# A minibinder against a winged helix-turn-helix domain

The target was a winged helix-turn-helix DNA-binding domain from Streptosporangiaceae.

Target sequence: MTSDGDHPGRHSWTFLSNHAHVLACLDRDPDATMREVAAQVGITLRGVQAIVADLAREGYVHVERQGRRNHYTVLRDRPLRHPLERHASVGGLLGALRPEQAAHRADVG

Starting minibinder sequence: SLSPQEALEEAGLAAIESLAKAGASEETIERAMKAIIRILKDLGFDVDETAFTQTVYIVLDAVEDELEEEEEEQ

Co-folded model of the target and the binder:
Amino acid sequence: MTSDGDHPGRHSWTFLSNHAHVLACLDRDPDATMREVAAQVGITLRGVQAIVADLAREGYVHVERQGRRNHYTVLRDRPLRHPLERHASVGGLLGALRPEQAAHRADVG
Amino acid sequence: SLSPQEALEEAGLAAIESLAKAGASEETIERAMKAIIRILKDLGFDVDETAFTQTVYIVLDAVEDELEEEEEEQ
Repeated sequence: MTSDGDHPGRHSWTFLSNHAHVLACLDRDPDATMREVAAQVGITLRGVQAIVADLAREGYVHVERQGRRNHYTVLRDRPLRHPLERHASVGGLLGALRPEQAAHRADVG
Repeated sequence: SLSPQEALEEAGLAAIESLAKAGASEETIERAMKAIIRILKDLGFDVDETAFTQTVYIVLDAVEDELEEEEEEQ
């Protein structure tokens, strides 16, 4: 049984779904382990497995087997799913979330 | 609730997970995956083989994490 005692209480929320959080993790590190992603997102390993399967089935992540591990490629050109969001791409969303973007904005200035 | 196809796919994934945890070879796992797909087709289900295969790979990656964690604890 993986740990499930670290979930936020009834008073927390985030602007993005865990599907978006998992996409961000895999985009930063295509060779991330499922355990690393689970720790970063704050959900169970089983939760990450389910989300990655959703993303792969819907064509947002491509899964390539390399030996005993996977390489995950986020398909950044794909539009977001919700009608309110589908004018934006996955790449556009993830670009806004990357820590490097804050440092890059200072350079563009 | 799960459809009959979804229930059988979930059972197949659980079997593959168990084989991987027991140390089955990649060849054995691939044969098990293909057998599960064949069974589903023989029962008349329309199987998205690419999606099922990717889900198997995701399960295998998670099993590898669990096995590595167990080795670190020993």

All structures and binding outcomes described here were computed, and none was tested by experiment.

## The binder's third helix and the target's R69 loop

In round 1, once Y57S/I58M/E69W was introduced into the binder's third helix, predicted binding became far weaker. In the starting design, which remained the baseline, Y57 lay against target V63 and R65, I58 nestled among target Q49, V52, A53 and V63, and E69 formed a salt bridge with target R35. The edited binder could not be placed reliably on the target. The lost ring, the reshaped hydrophobic side chain and the lost charge could each have contributed.

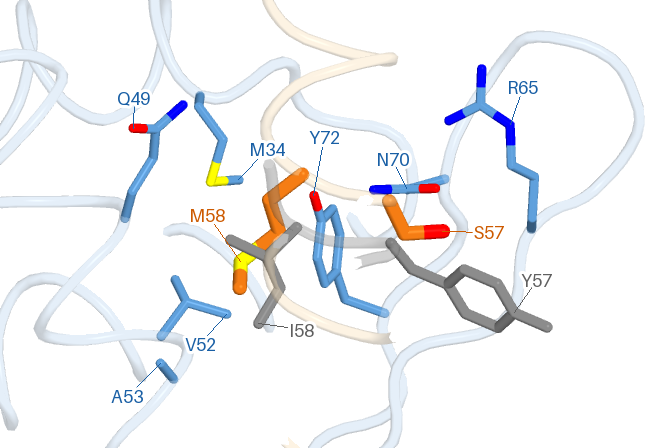
I58M and Y57S near target V52, A53, R65 and N70, with old side chains in gray, new ones in orange and target residues in blue. Here and below, any dashes link polar atoms that lie close in one sampled model; some don't hold up in repeat predictions, and the text doesn't count them.

For round 2, the prediction was that D65M greatly weakened binding. Binder D65 had hydrogen-bonded to the backbone of target M34 and R35 and formed a salt bridge with target R69. Methionine merely rested on target T33, and binder D61 also lost its bonds to target R69 and the N70 backbone. A carboxylate is well suited to accepting hydrogen bonds from backbone amides, and hydrophobic contact was apparently no substitute.

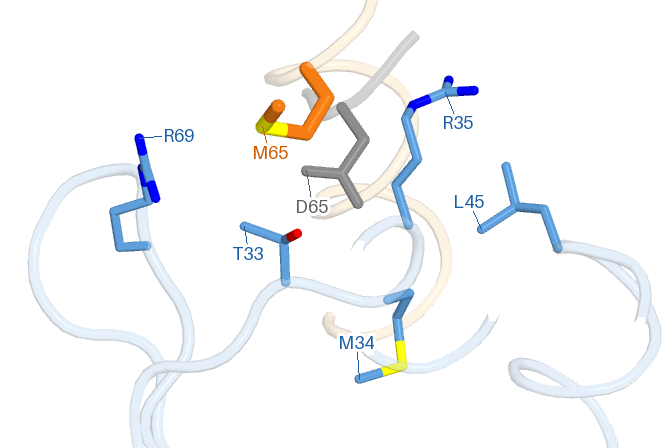
D65M beside target T33, M34, R35 and R69.

Evaluating D61L in round 3 suggested far poorer binding to the target. Binder D61 had been central to a polar network, pairing with target R69 and hydrogen-bonding to target Y72 and the N70 backbone. With leucine, the model found no dependable bound arrangement. Leucine branches much as aspartate does but has no charge or hydrogen-bonding group, which implied that shape alone was insufficient here.

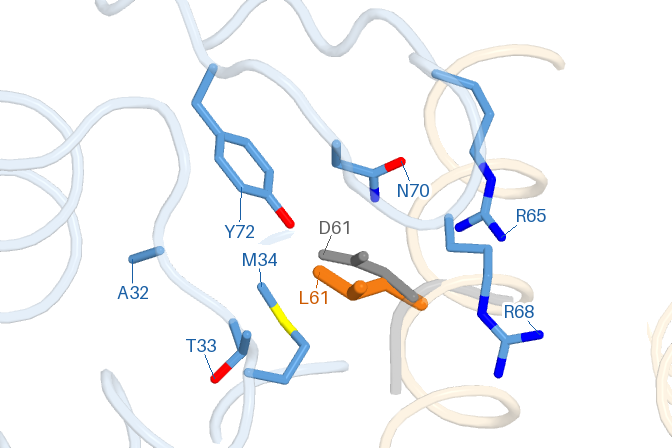
D61L among target M34, R65, N70 and Y72.

Carrying D61S in round 4, the binder was predicted to bind worse than the baseline. Serine touched target M34 but kept none of the aspartate's bonds, and the salt bridges from binder E64 and D65 to target R68 and R69 disappeared too. The penalty was milder than with leucine, but a short, neutral hydroxyl probably could not hold this basic loop as the carboxylate had.

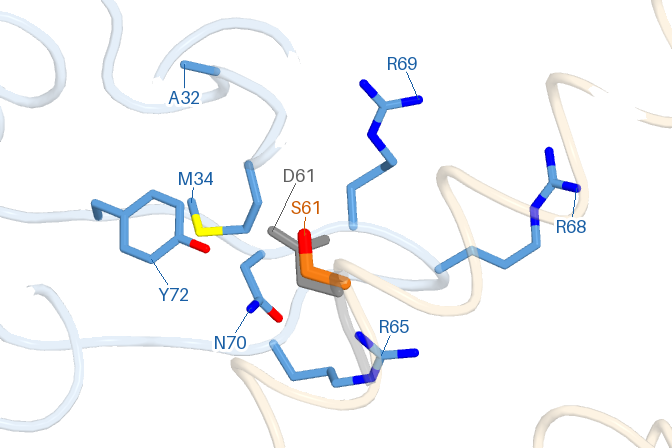
D61S with target M34, R69, N70 and Y72.

E68Q, when placed in the baseline in round 5, left predicted binding about where it was and was not kept. The salt bridge from binder E68 to target R69 dwindled to a glancing contact. Since binder D61 and D65 also paired with that arginine, this charge farther along the helix may have been redundant.

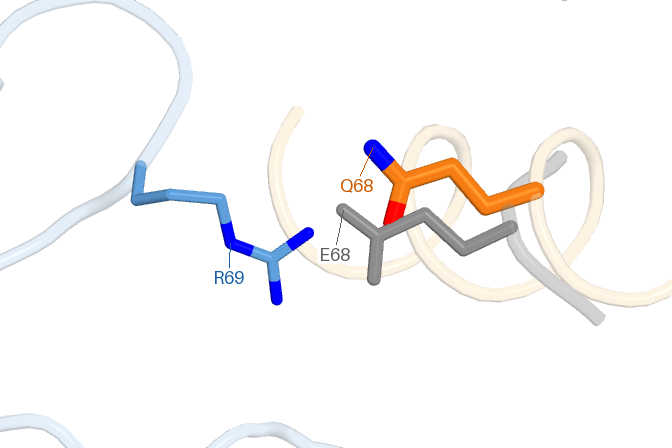
E68Q next to target R69.

## Along the target's strand at V63 and R65

Once Q54F/V59A was introduced in round 6, the modelled binder became neither tighter nor weaker, and the baseline stood. Binder Q54 had touched target A56 and V63 and hydrogen-bonded to the V63 backbone. Phenylalanine gave up that bond but extended the packing to target H62, possibly an even trade. Binder position 59 only grazed target Q49, whether as valine or alanine.

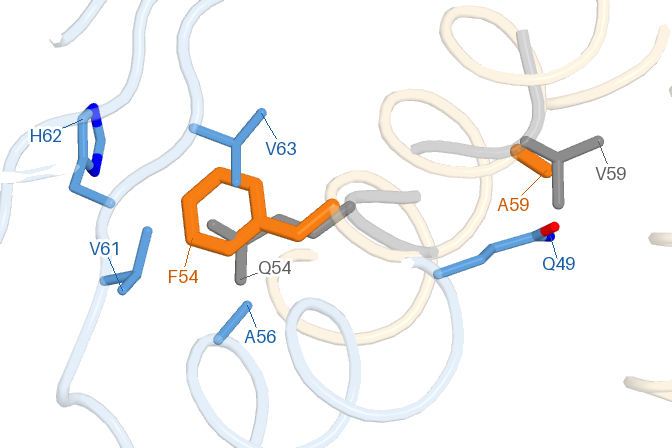
Q54F/V59A near target Q49, A56, H62 and V63.

The estimate for round 7 was that E26Y weakened binding. E26, on the binder's second helix, had formed a salt bridge with target R65, whereas tyrosine only brushed target R65 and R68. Binder D61 took up the pairing with R65 but lost its hydrogen bond to target Y72, and binder E69 lost its bridge to target R35. The ring seemed to offer little in return for the charge it removed.

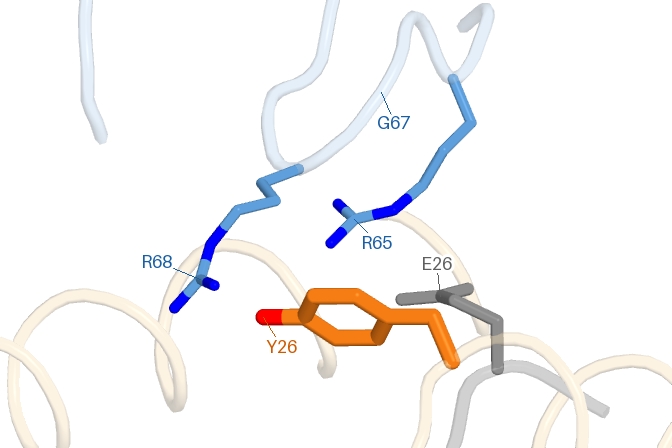
E26Y beside target R65, G67 and R68.

Assessing E26I/D61S in round 8 pointed to poorer predicted binding. Isoleucine leaned on target R65 without pairing with its charge, and serine again exchanged the aspartate's network for a contact with target M34. Binder Q54, Y57 and I58 each lost some packing as well. D61S alone had already been unfavorable, so the result said little about I26, except that it provided no rescue.

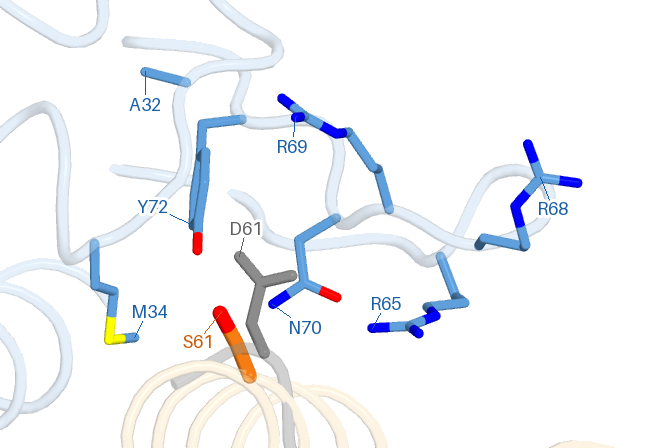
D61S, from E26I/D61S, amid target M34, R65, R69, N70 and Y72.

Carrying A51L/Y57F in round 9, the binder was expected to bind better than the baseline. Binder A51 had scarcely reached target R57, and the longer leucine settled against it. Phenylalanine at binder position 57 preserved the tyrosine's contacts with target V63 and R65 and its backbone hydrogen bond to target N70, while adding contact with target E64. The hydroxyl thus appeared dispensable. Arginine and glutamate have hydrocarbon stems against which nonpolar groups can pack, so either edit might have supplied the gain. Both entered the baseline.

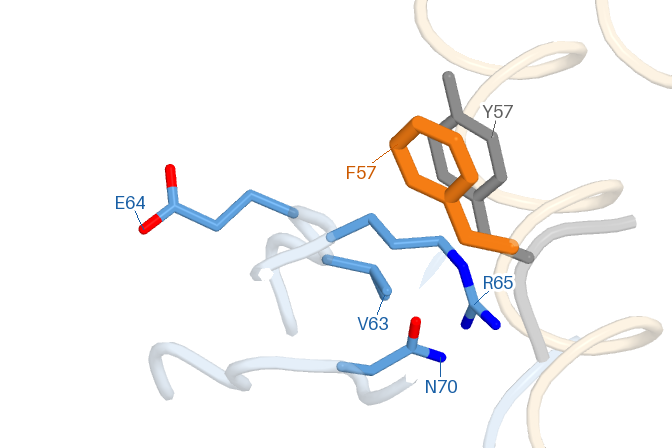
Y57F against target V63, E64, R65 and N70.

## The target's helix from L45 to R57

D61S/A62D, when placed in the new baseline in round 10, shifted predicted binding sharply for the worse. Serine once more lacked the bonds to target R69, N70 and Y72. Binder A62 had sat against target Q49, whereas aspartate only skimmed target L45, and binder D65 lost its hydrogen bond to the target's M34 backbone. An acid one position along evidently did not replace D61, and a charge near leucine may have carried its own cost.

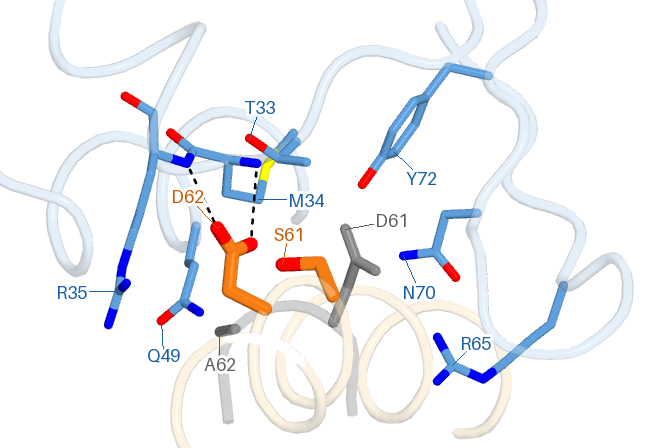
D61S/A62D with target M34, Q49, N70 and Y72.

Once A62Y was introduced in round 11, predicted binding became tighter. Where alanine had reached only target Q49, tyrosine spread across target M34, L45, R46 and Q49 and hydrogen-bonded to R46. As the sole edit, it could be credited with the improvement, most likely because its ring covered a largely nonpolar patch that a methyl group had left open. Y62 was carried forward.

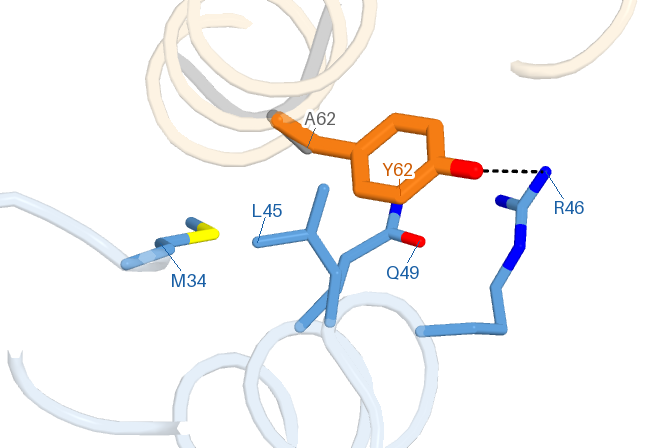
A62Y among target M34, L45, R46 and Q49.

For round 12, the prediction was that E17Y/T55L/V59T strengthened binding. Binder T55 had made no lasting contact, but leucine lay against target A53 and R57, while position 59 remained at the fringe of target Q49. On the binder's first helix, Y17 gave up the glutamate's salt bridge to target R46, K21 no longer sat near that arginine's like charge, and E10 gained a bridge to target R57. Binder Y62 lost its hydrogen bond to target R46. The new packing and reduced repulsion were plausible benefits, although the edits were not tested separately. All three joined the baseline.

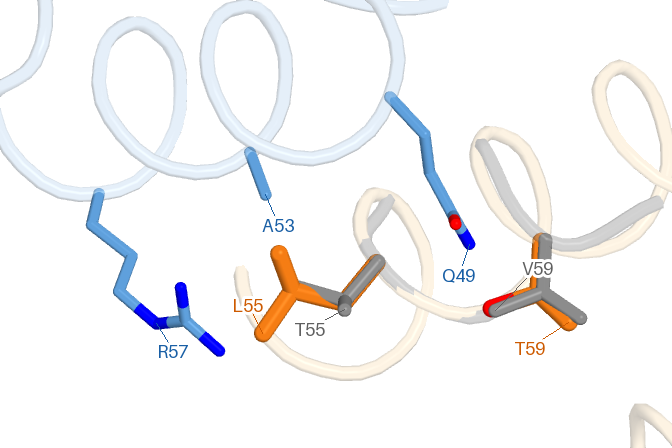
T55L and V59T near target Q49, A53 and R57.

## Around target M34 and R35

Modelling E64L/E69K in round 13 suggested essentially unchanged binding, and the pair was not retained. Leucine at binder position 64 stayed against target R69 but lost the salt bridge to target R68. Lysine at binder position 69 hardly met target R35, the glutamate's former partner. These bridges may have been worth little, as is common for ion pairs exposed to water, or a regained bridge from binder E26 to target R65 may have compensated.

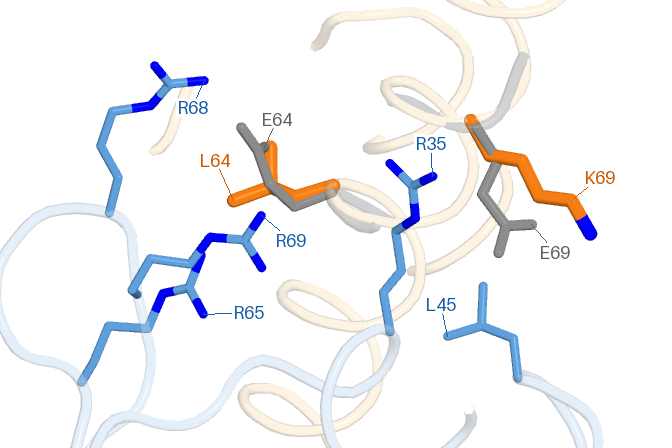
E64L/E69K beside target R35, R68 and R69.

Carrying Y62W/D65W in round 14, the binder was computed to bind worse than the baseline. W62 covered the same target residues as the tyrosine had. W65 lay on target T33, R35 and L45 but forfeited the aspartate's backbone hydrogen bonds and salt bridge, and binder D61 lost bonds to target R65, R69 and N70. The resemblance to D65M made position 65 the likelier cause, though a cost from W62 could not be excluded.

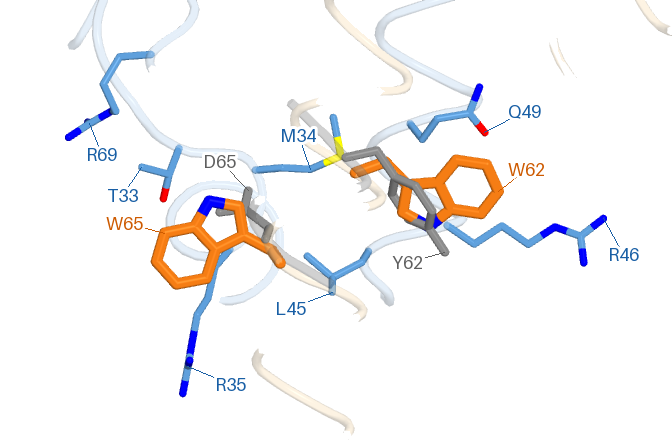
Y62W/D65W with target T33, M34, R35, L45 and R46.

Y62D/E69D, when placed in the baseline in round 15, produced a large unfavorable shift in predicted binding. Binder D69 still paired with target R35, but D62 abandoned the ring's broad packing and made only faint contact with target L45 and Q49. Hydrogen bonds from binder D61 to target Y72 and from binder D65 to target M34 also vanished. As in round 10, a small charged residue seemed poorly matched to the patch facing position 62.

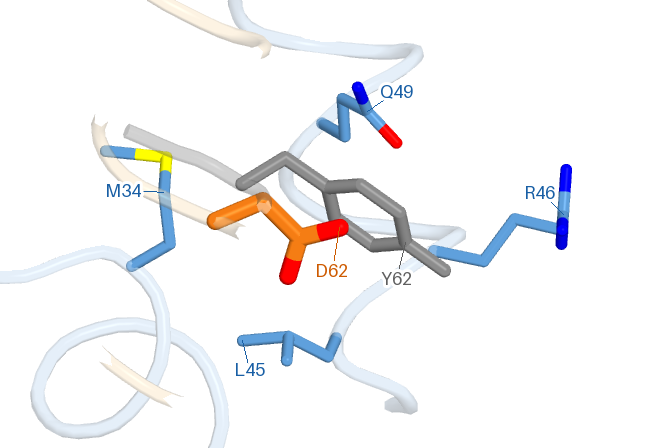
Y62D facing target M34, L45, R46 and Q49.

Once E72D was introduced in round 16, predicted binding was neither tighter nor weaker, and the baseline kept its glutamate. Both acids, near the binder's C-terminus, formed a salt bridge with target R35. The long, flexible arginine could presumably accommodate a partner shorter by one methylene group.

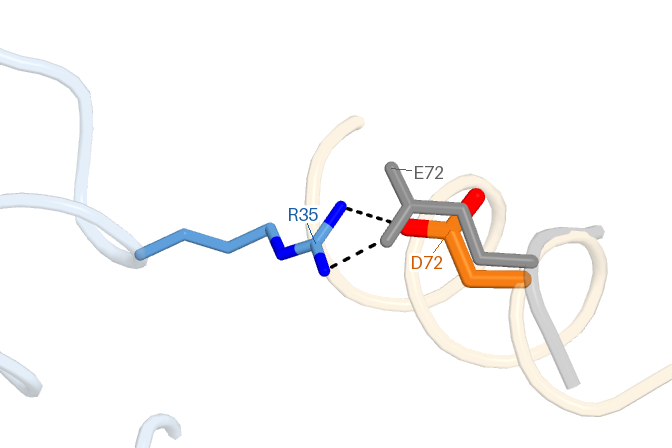
E72D next to target R35.

## Between the target's helix and strand

The estimate for round 17 was that I58Y/L60W greatly weakened binding. Binder I58 had fitted among target M34, V52 and V63. Tyrosine lost V63 and instead reached target Q49, hydrogen-bonding to its backbone, while W60 rested on target R65 as leucine had. Binder F57 also lost contact with target V63, and binder D61 lost its bond to the target's N70 backbone. One or both larger rings may have kept the helix from seating closely.

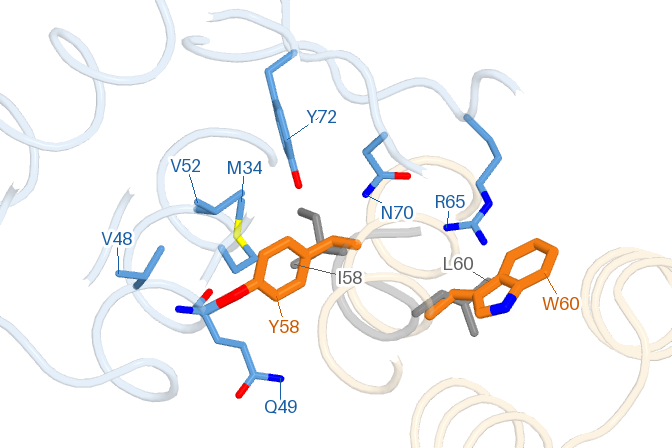
I58Y/L60W amid target M34, Q49, V52, R65 and N70.

Evaluating Q54W in round 18 suggested no real change in predicted binding, and glutamine stayed. Tryptophan maintained the packing against target H62 and V63 and a hydrogen bond to the V63 backbone, but not the glutamine's hydrogen bond to H62. Together with round 6, this implied that binder position 54 had room for an aromatic ring but gained little from one.

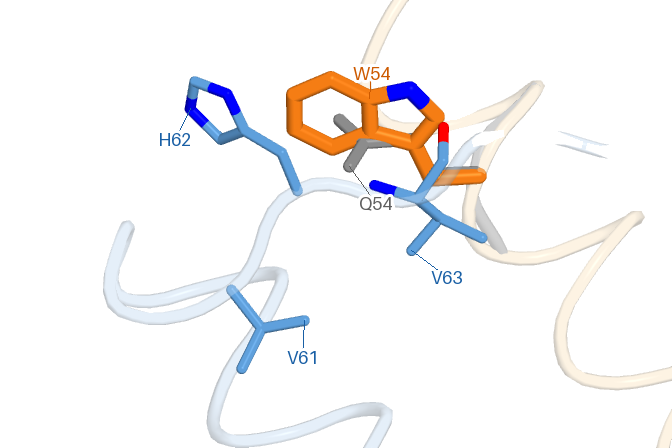
Q54W beside target V61, H62 and V63.

Carrying L55E/E69I in round 19, the binder was expected to bind much like the baseline, and neither edit was adopted. E55 replaced the leucine's packing on target A53 and R57 with a salt bridge to R57, while binder E10 lost its own bridge to that residue. I69 still touched target R35 but could not pair with its charge. The exchanges may have balanced, consistent with arginine accepting either an acid at its tip or a hydrocarbon along its stem.

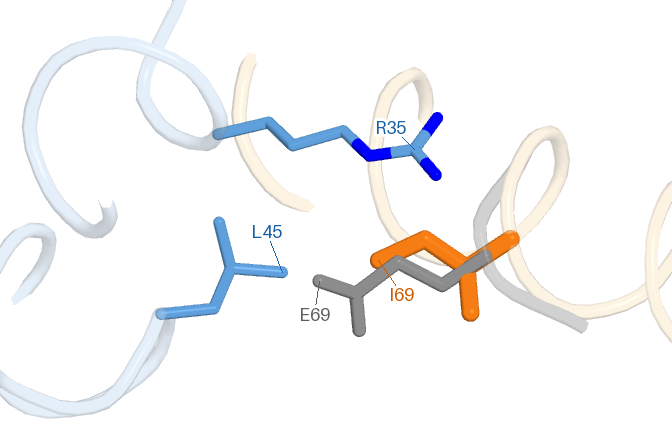
E69I near target R35 and L45.

## The interface as a whole

The best design was the baseline established in round 12. It carried E17Y/A51L/T55L/Y57F/V59T/A62Y and was predicted to bind far better than the starting design, with a confidently modelled interface.

Final minibinder sequence: SLSPQEALEEAGLAAIYSLAKAGASEETIERAMKAIIRILKDLGFDVDETLFTQLVFITLDYVEDELEEEEEEQ

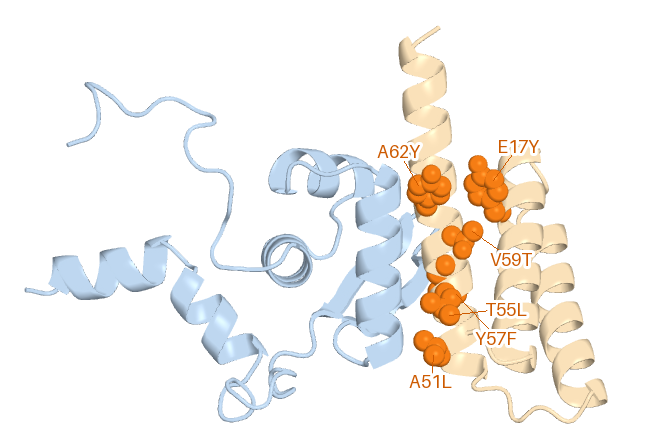
The final complex, with the target in pale blue, the binder in pale orange and side chains that differ from the start as orange spheres.

The predictions favored a binder whose third helix combined polar anchors with fitted nonpolar contacts. The anchors were D61, bonded to target R65, R69, N70 and Y72, and D65, bonded to target R69 and the backbone of target M34 and R35. Every design that replaced either aspartate had weaker predicted binding.

Around these anchors, the predictions favored an aromatic ring at binder position 62, where tyrosine covered target M34, L45, R46 and Q49 and gave the only gain traced to a single edit. They also supported keeping the compact I58 and L60, with F57 along the target's strand. L51 and L55 near target R57 arrived, like F57, in favorable combinations, although position 55 also tolerated glutamate in a paired edit. Binder positions 54, 59, 64, 68, 69 and 72 accepted substitutions and appeared to offer the most freedom.

The changes to avoid, by the same predictions, were removing either anchor, exchanging binder E26 for tyrosine and, on the evidence of combined edits, putting aspartate at position 62, enlarging positions 58 and 60 together, or stripping the ring from position 57 while altering its neighbor I58.